# Reshaping a nanobody against a bacterial ribosomal subunit interface protein

A helix-borne histidine, able both to pack and to form hydrogen bonds, marked this site on a bacterial ribosomal subunit interface protein. Beside it lay a largely nonpolar helical surface, bordered by loops and charged side chains.

Target sequence: MLAEDVKIRFSGFEPTQELRSAIYVLLNQLYLKSPSRSFVKVTFTLTNGIFEGVIKVTSTAENFVAKATDAHVANLSHKLVDAVHGQLEKWKSLRFDK

Starting nanobody: QVQLVESGGGLVQAGGSLRLSCAASGSNISNALMGWYRQAPGKQRDFLAVILPGGRGYYADSVKGRFTISRDNAKNTAYLQMNSLKVEDTAVYYCAALILTANLPDYWGQGTQVTVSS

Modelled complex:
Amino acid sequence: MLAEDVKIRFSGFEPTQELRSAIYVLLNQLYLKSPSRSFVKVTFTLTNGIFEGVIKVTSTAENFVAKATDAHVANLSHKLVDAVHGQLEKWKSLRFDK
Amino acid sequence: QVQLVESGGGLVQAGGSLRLSCAASGSNISNALMGWYRQAPGKQRDFLAVILPGGRGYYADSVKGRFTISRDNAKNTAYLQMNSLKVEDTAVYYCAALILTANLPDYWGQGTQVTVSS
């Protein structure tokens, strides 16, 4: 069920199963903090020694998008997760601003 | 070029605690995803926890709330604090530095045995 709502694509390289597992766990935590009935899609692309990444969180309530680049996939993942987490927290605070 | 050495394993009673260390040498691991995995005899290697360069930790459901991953970049070391240990946690525990760039492979330690007795 949660795996069906989180999709990860890799282009330009083949990640190890261990890296896949680590990244799925990161994204599953984002999914659990997202609005009900969200889909989380992440694409990592290696081109000319630079990783490019895009996270999209889509839902009926709101959509969140982050893009980043880095020479290290670990730093890229950190940048993307922080950016989406910040958008989610702002969205939650506006919902509770009464 | 990066060498990882796990320590802190051993025999412990169910309900007990252990702290595993993963000391890195050869290169700075501050930009790596550091992970902990385990493998029981006859089973596939299981993911346990990963910590990002910024210090956020993420956990498999089976260990969430019991295990805590941390890192000390000044000591070039990652840690796994394991509390409320169960017999099912018996395995060889491995740390990994998941450095995926065009020029660097993933690095693995040799493993440390953790045995939990009832």
């Amino acid at each position: 069920m949660l795996a069906e709502d989180v999709k990860i694509r890799f282009s330009g390289f083949e990640p190890t199963q261990e890296l896949r597992s680590a990244i799925y766990v990161l994204l599953n935590q984002l999914y659990l903090k997202s609005p009900s009935r969200s889909f989380v899609k992440v694409t990592f692309t290696l081109t000319n020694g630079i990783f490019e990444g895009v996270i999209k969180v889509t839902s009926t309530a709101e959509n969140f998008v982050a893009k980043a680049t880095d020479a290290h996939v670990a730093n890229l993942s950190h940048k993307l997760v922080d950016a989406v987490h910040g958008q989610l927290e702002k969205w939650k605070s506006l919902r509770f601003d009464k | 070029q990066v060498q990882l050495v796990e320590s802190g394993g051993g025999l412990v009673q169910a309900g007990g605690s252990l702290r595993l260390s993963c000391a890195a040498s050869g290169s700075n691991i501050s930009n790596a995803l550091m992970g902990w995995y385990r493998q029981a005899p006859g089973k596939q290697r299981d993911f346990l926890a990963v910590i990002l360069p910024g210090g956020r930790g993420y956990y498999a459901d089976s260990v969430k709330g019991r295990f805590t991953i941390s890192r000390d970049n000044a000591k070039n070391t990652a840690y796994l604090q394991m509390n409320s240990l169960k017999v099912e946690d018996t395995a060889v525990y491995y740390c990994a530095a998941l450095i995926l760039t065009a020029n660097l492979p993933d690095y693995w330690g040799q493993g440390t045995q953790v045995t939990v007795s009832s």

Nothing was measured experimentally; structures and binding effects alike were computational predictions. Numbering ran sequentially along each chain, without an antibody scheme. Each round applied script-chosen substitutions to the incumbent, the best nanobody so far.

## Round 1: Pro53Val + Leu100Ala

Pro53Val + Leu100Ala was a large predicted setback. In the binder, CDR2 Pro53 had rested on target Ala74, and CDR3 Leu100 on target Phe13, Leu19 and Val73. The variant could not be placed reliably. Alanine may have fallen short of that hydrophobic patch, or losing proline may have loosened CDR2.

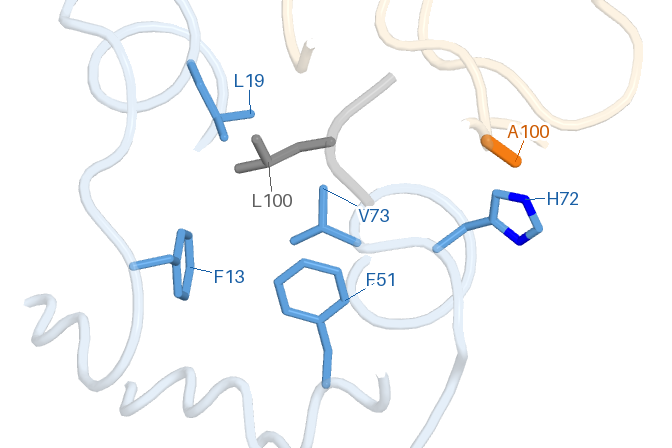
Leu100Ala on the earlier pose, with the old side chain gray, the new one orange, and target Phe13, Leu19 and Val73 blue. Each close-up shows one of several predicted models, with close polar atoms joined by dashes; the description keeps to bonds found in a majority of the models.

## Round 2: Asn31His + Tyr58Ile

Asn31His + Tyr58Ile strongly disfavored modelled binding. CDR1 Asn31 had met target His72, while CDR2 Tyr58 lay against target Leu26 and Gln29. No dependable pose emerged, but branched isoleucine may have covered that helix less well than a flat ring.

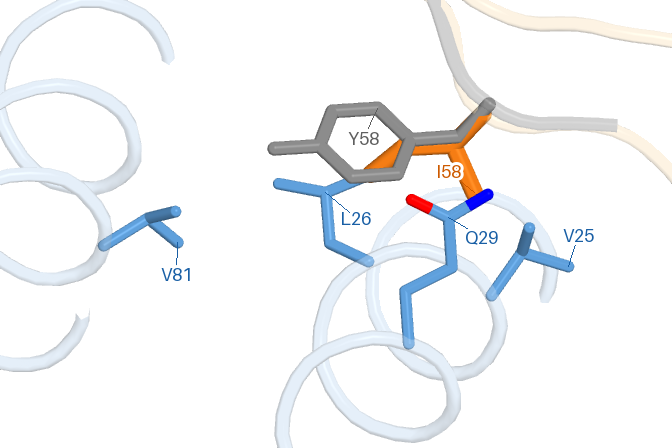
Tyr58Ile on the earlier pose, with target Val25, Leu26 and Gln29.

## Round 3: Asn31Thr + Tyr59Asp

By the model's reckoning, Asn31Thr + Tyr59Asp bound about as well as the incumbent, which stayed. Binder Thr31 gave up packing against target His72 and only grazed Ala74 and Asn75. In CDR2, Asp59 replaced tyrosine's marginal contacts with a backbone hydrogen bond to target Gln29. Binder Leu100 also lost target Leu19, so gains and losses may have cancelled.

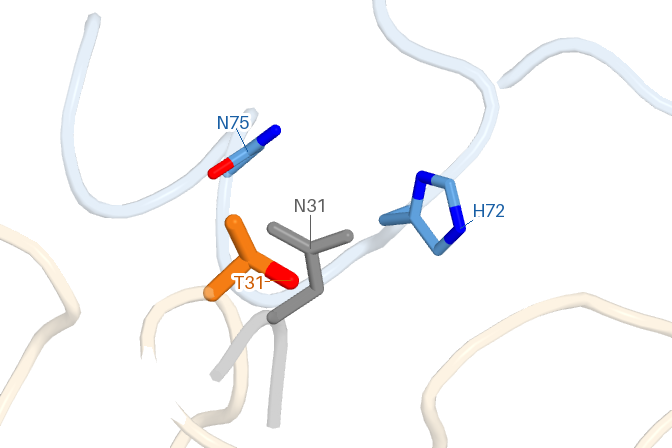
Asn31Thr with target His72 and Asn75.

## Round 4: Tyr59Leu + Leu98Val

With Tyr59Leu + Leu98Val, predicted binding was much looser. Binder Tyr59 had merely brushed target Val25 and Gln29, and CDR3 Leu98 had skimmed target Glu18, Leu19 and Ala22. The variant had no trustworthy pose, and such light contacts did not explain the drop.

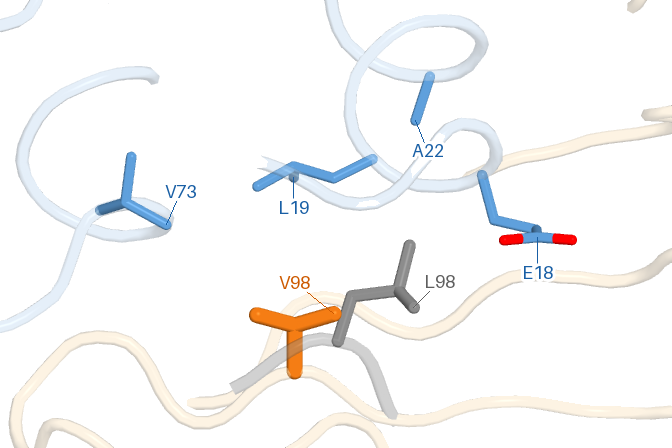
Leu98Val on the earlier pose, with target Glu18, Leu19 and Ala22.

## Round 5: Leu52Met + Tyr58His

Leu52Met + Tyr58His was expected to bind far more weakly than the incumbent. These CDR2 positions had spanned two helices, Leu52 against target His78 and Tyr58 against target Leu26 and Gln29. The new arrangement was uncertain; flexible methionine and smaller, polar histidine may have packed less snugly.

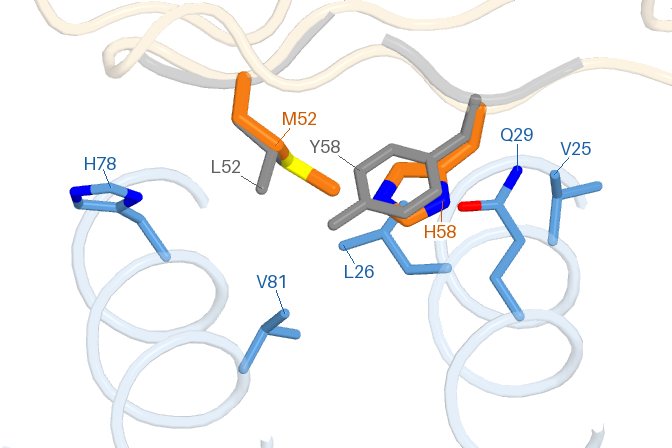
Leu52Met + Tyr58His on the earlier pose, with target Leu26, Gln29 and His78.

## Round 6: Gly54Arg + Ile99Gly

Gly54Arg + Ile99Gly was a large predicted improvement and became the incumbent. CDR2 Arg54 packed against target His78, which glycine had scarcely reached. CDR3 Ile99 had lacked a steady partner, whereas Gly99 lightly met target Leu19, Val73 and Ala74.

Packing appeared between binder Tyr58, Leu98 and Asp106 and target Val25, Glu18 and Thr16, respectively. Binder Tyr37 lost its hydrogen bond to the target Glu18 backbone, and binder Phe47 and Leu100 lost target Ala22 and Phe13. Arginine plausibly supplied reach while glycine let CDR3 settle, though their contributions could not be separated.

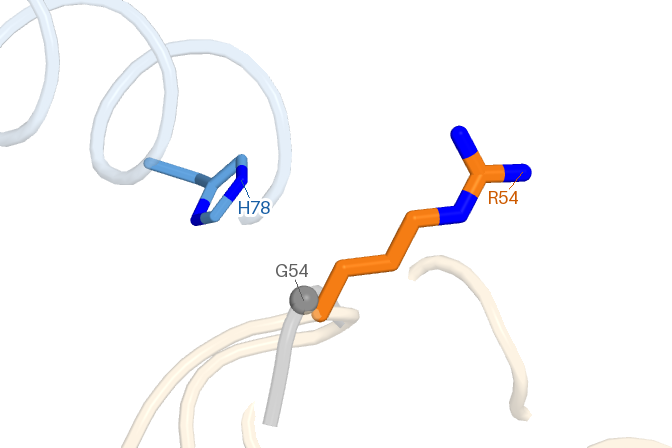
Gly54Arg with target His78.

## Round 7: Leu98Asp + Leu104Pro

Leu98Asp + Leu104Pro, both in CDR3, heavily disfavored computed binding. Binder Leu98 had leaned on target Glu18 and Leu19; binder Leu104 had no lasting contact. No reliable pose remained. Aspartate beside glutamate would invite repulsion, and proline could have distorted the loop.

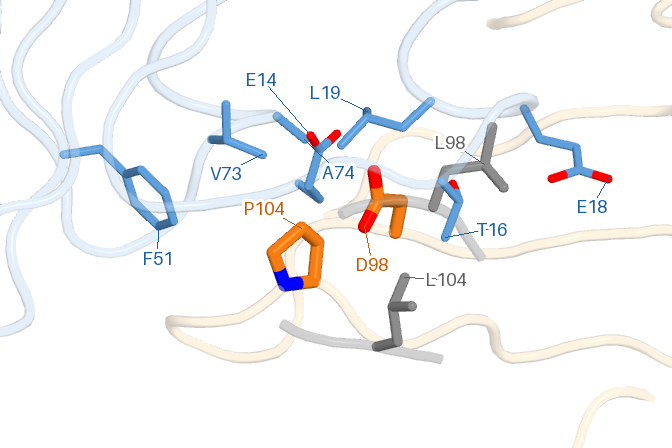
Leu98Asp + Leu104Pro with target Glu18, Leu19 and Phe51.

## Round 8: Ala32Leu + Val50Ile

The model judged Ala32Leu + Val50Ile a far weaker binder than the incumbent. CDR1 Ala32 had just reached target Ala74, as CDR2 Val50 had target Ala22 and Leu26. The added bulk may have crowded the interface or the nanobody itself, but no convincing pose showed which.

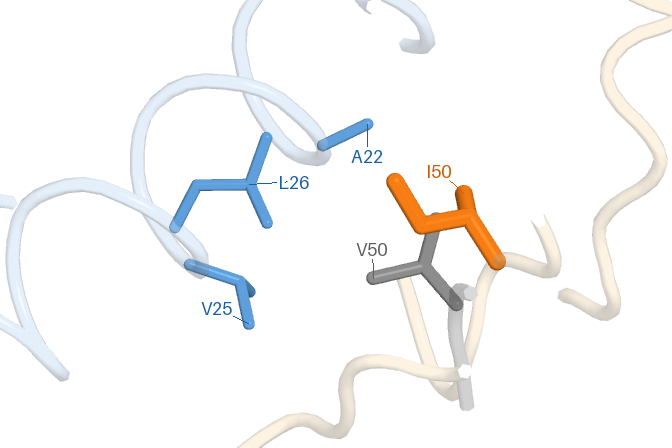
Val50Ile with target Ala22, Val25 and Leu26.

## Round 9: Asn28Thr + Pro105Gln

With Asn28Thr + Pro105Gln, predicted binding was tighter, and both substitutions were carried forward. Neither position, in CDR1 and CDR3 respectively, held a steady target contact before or after. However, binder Leu104 gained packing against target Phe13. The effect was presumably indirect, perhaps because removing proline freed the neighboring leucine.

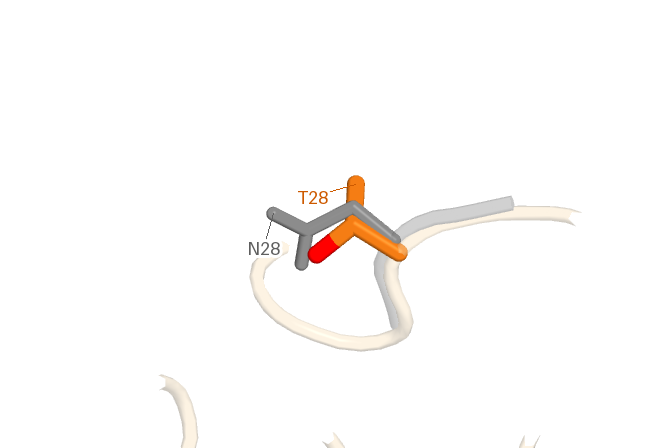
Asn28Thr, with no target residue close enough to draw.

## Round 10: Gly99Ile + Asp106Glu

Gly99Ile + Asp106Glu was expected to bind far more loosely than the incumbent. In CDR3, Gly99 had skirted target Leu19 and His72 through Ala74, while Asp106 hydrogen-bonded to target Thr16 despite the like charge of nearby Glu18. The variant's placement was unresolved. Restoring isoleucine may have obstructed the loop, and longer glutamate may have spoiled the bond.

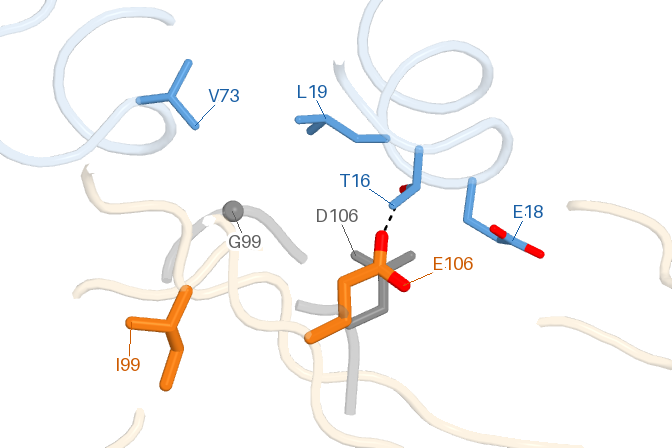
Gly99Ile + Asp106Glu with target Thr16, Glu18, Leu19 and Val73.

## Round 11: Leu100Phe + Thr101Asn

Leu100Phe + Thr101Asn was a predicted setback. Binder Leu100 had by now formed a backbone hydrogen bond to target His72, whereas Phe100 held no steady contact. Neither threonine nor asparagine at neighboring position 101 engaged the target. Losing a backbone bond suggested that CDR3 had shifted.

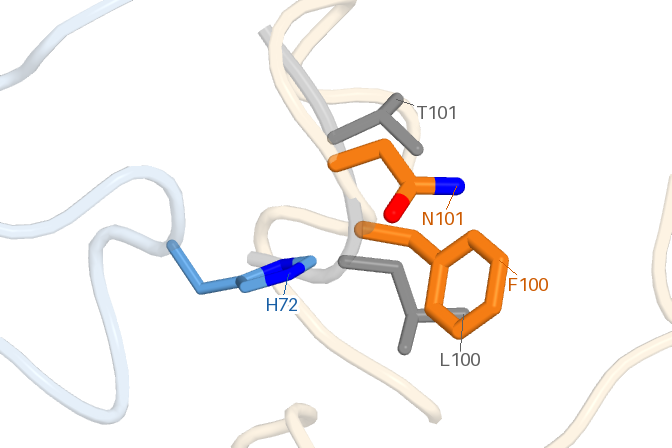
Leu100Phe + Thr101Asn with target His72.

## Round 12: Arg56Ser + Tyr58Glu

Arg56Ser + Tyr58Glu, within CDR2, strongly disfavored modelled binding. Binder Arg56 had formed a salt bridge with target Asp82 and touched His85, though near the target's like-charged Lys33. Binder Tyr58 had covered target Val25, Leu26 and Gln29. No credible pose emerged, but glutamate would probably suit that largely nonpolar patch poorly.

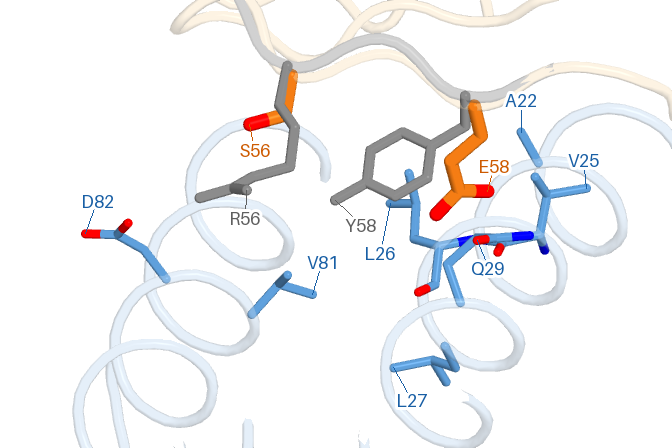
Arg56Ser + Tyr58Glu on the earlier pose, with target Val25, Leu26, Gln29 and Asp82.

## Round 13: Pro53Leu + Asp106Asn

By the model's estimate, Pro53Leu + Asp106Asn bound far more weakly than the incumbent. Binder Pro53 had fitted against target Ala74 and Asn75, and binder Asp106 had bonded to target Thr16. The new contacts were indeterminate. Any relief of repulsion from target Glu18 was apparently outweighed, perhaps by altered loop shape or weaker hydrogen bonding.

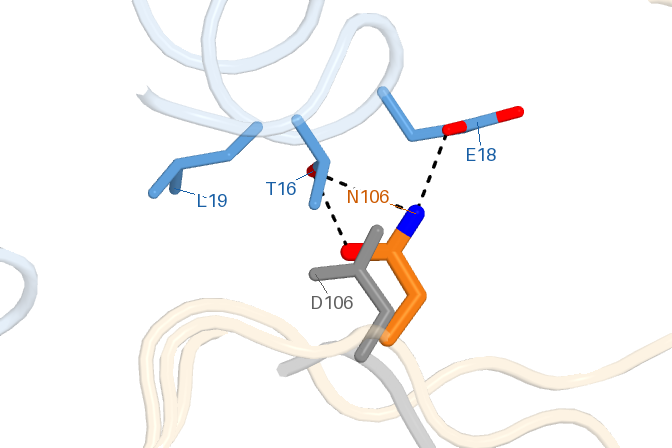
Asp106Asn with target Thr16, Glu18 and Leu19.

## Round 14: Leu33Trp + Leu100Tyr

As for Leu33Trp + Leu100Tyr, computed binding was much looser. CDR1 Leu33 had packed against target Ala74; tryptophan also reached target Ala22, Ile23, Leu26 and Ser77 and hydrogen-bonded to the Ala74 backbone. Binder Tyr100 kept the backbone bond to target His72. However, binder Asn31 lost its hold on target His72 and Asn75, suggesting that the bulky indole gained contacts at its neighbor's expense.

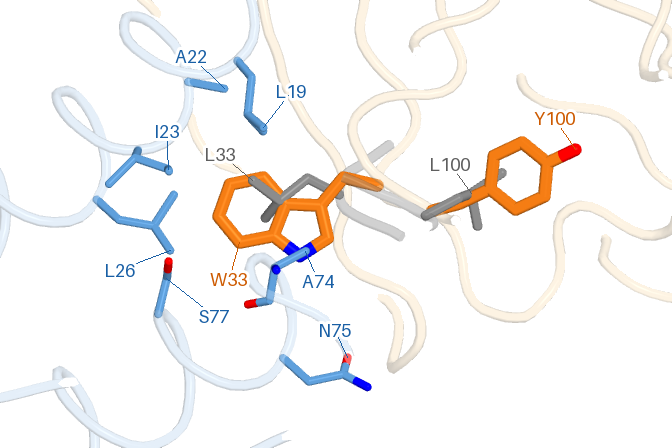
Leu33Trp + Leu100Tyr with target Ala22, Leu26, Ala74 and Ser77.

## Round 15: Asn31His + Leu52His

Asn31His + Leu52His was expected to be a far looser binder than the incumbent. Binder His31 still met target His72 and hydrogen-bonded to Asn75, but no longer packed against the latter. Binder His52 retained target Leu26 and lost His78, so leucine may have bridged the helices better than a polar ring.

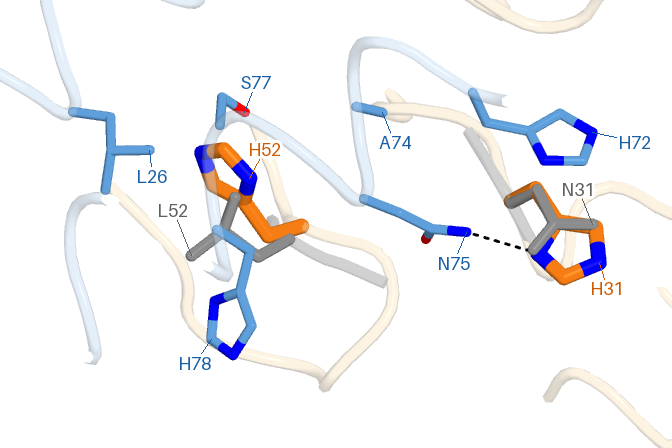
Asn31His + Leu52His with target Leu26, His72, Asn75 and His78.

## Round 16: Arg56Gly + Leu100Phe

Arg56Gly + Leu100Phe was a predicted improvement and became the incumbent. Binder Gly56 surrendered the contacts with target Asp82 and His85 but removed a positive charge near Lys33. Binder Phe100 only brushed target His72, without the backbone bond.

Elsewhere, target His78 gained packing from binder Pro53 and a backbone hydrogen bond from binder Arg54, while binder Gly99 bonded backbone to backbone with target Val73. Since Leu100Phe had featured in round 11's setback, a resettling of CDR2 around glycine seemed the likelier cause, though it was not isolated.

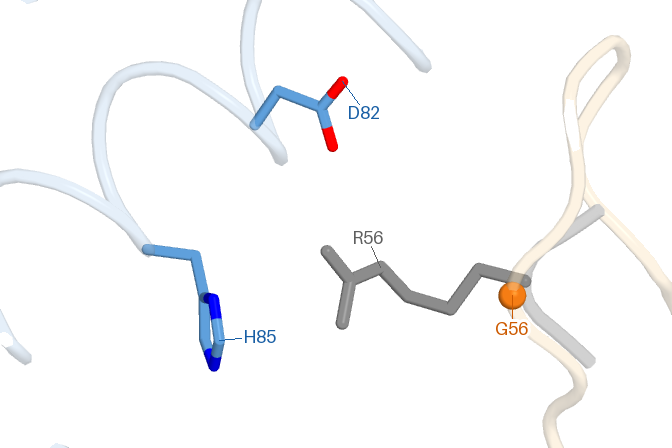
Arg56Gly with target Asp82 and His85.

## Round 17: Arg54Gly + Asn103Ser

Arg54Gly + Asn103Ser sharply disfavored predicted binding. Binder Arg54 had hydrogen-bonded to target Asn75 and both packed and bonded with His78; glycine hardly reached the histidine. CDR3 position 103 had no steady contact either way. Binder Pro53 lost target His78, and binder Gly99 lost its bonds to target Val73 and Ala74. Contacts regained by binder Tyr37 and Val50 did not compensate, suggesting that arginine had helped seat both loops.

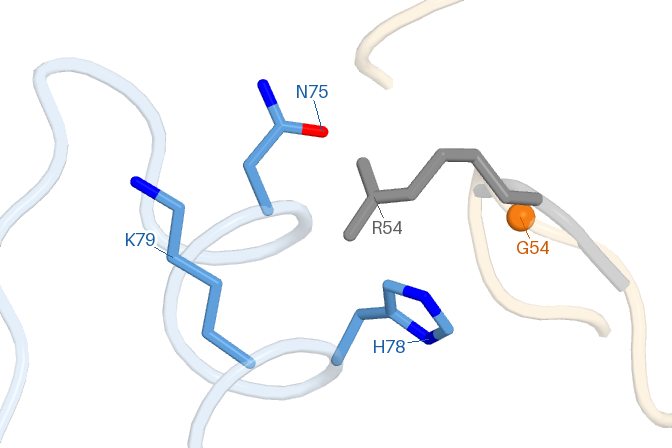
Arg54Gly with target Asn75, His78 and Lys79.

## What the target favored

The best design came from round 16 and carried Asn28Thr + Gly54Arg + Arg56Gly + Ile99Gly + Leu100Phe + Pro105Gln. It was predicted to bind far better than the start, with a confidently modelled interface.

Final nanobody: QVQLVESGGGLVQAGGSLRLSCAASGSTISNALMGWYRQAPGKQRDFLAVILPRGGGYYADSVKGRFTISRDNAKNTAYLQMNSLKVEDTAVYYCAALGFTANLQDYWGQGTQVTVSS

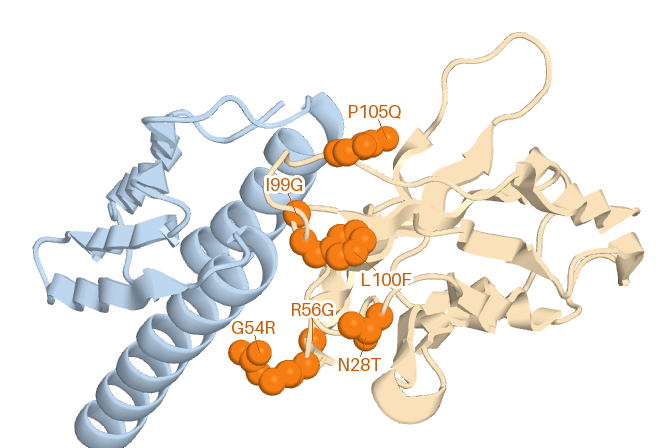
The final complex, with the target pale blue, the binder pale orange, and side chains differing from the start as orange spheres.

With substitutions always paired, individual preferences remained inferences. In the binder's CDR2, the predictions favored nonpolar Leu52, rigid Pro53 and long, hydrogen-bonding Arg54 around target His78, with aromatic Tyr58 over target Leu26 and Gln29. The salt bridge from binder position 56 was dispensable. In CDR1, they favored compact, polar Asn31 at target His72 and Asn75, and medium-sized Leu33 at target Ala74.

In CDR3, they favored Gly99 against the backbone of target Val73 and Ala74, Asp106 at target Thr16, and leucines at 98 and 104 against target Leu19 and Phe13, respectively. Framework aromatics Phe47 and Trp108 added packing on target Val25 and Glu18. The predictions argued against extra bulk at binder positions 32, 33, 50 and 99, acidic side chains at 58 and 98, and replacing binder Leu52, Pro53, Arg54, Tyr58 or Asp106.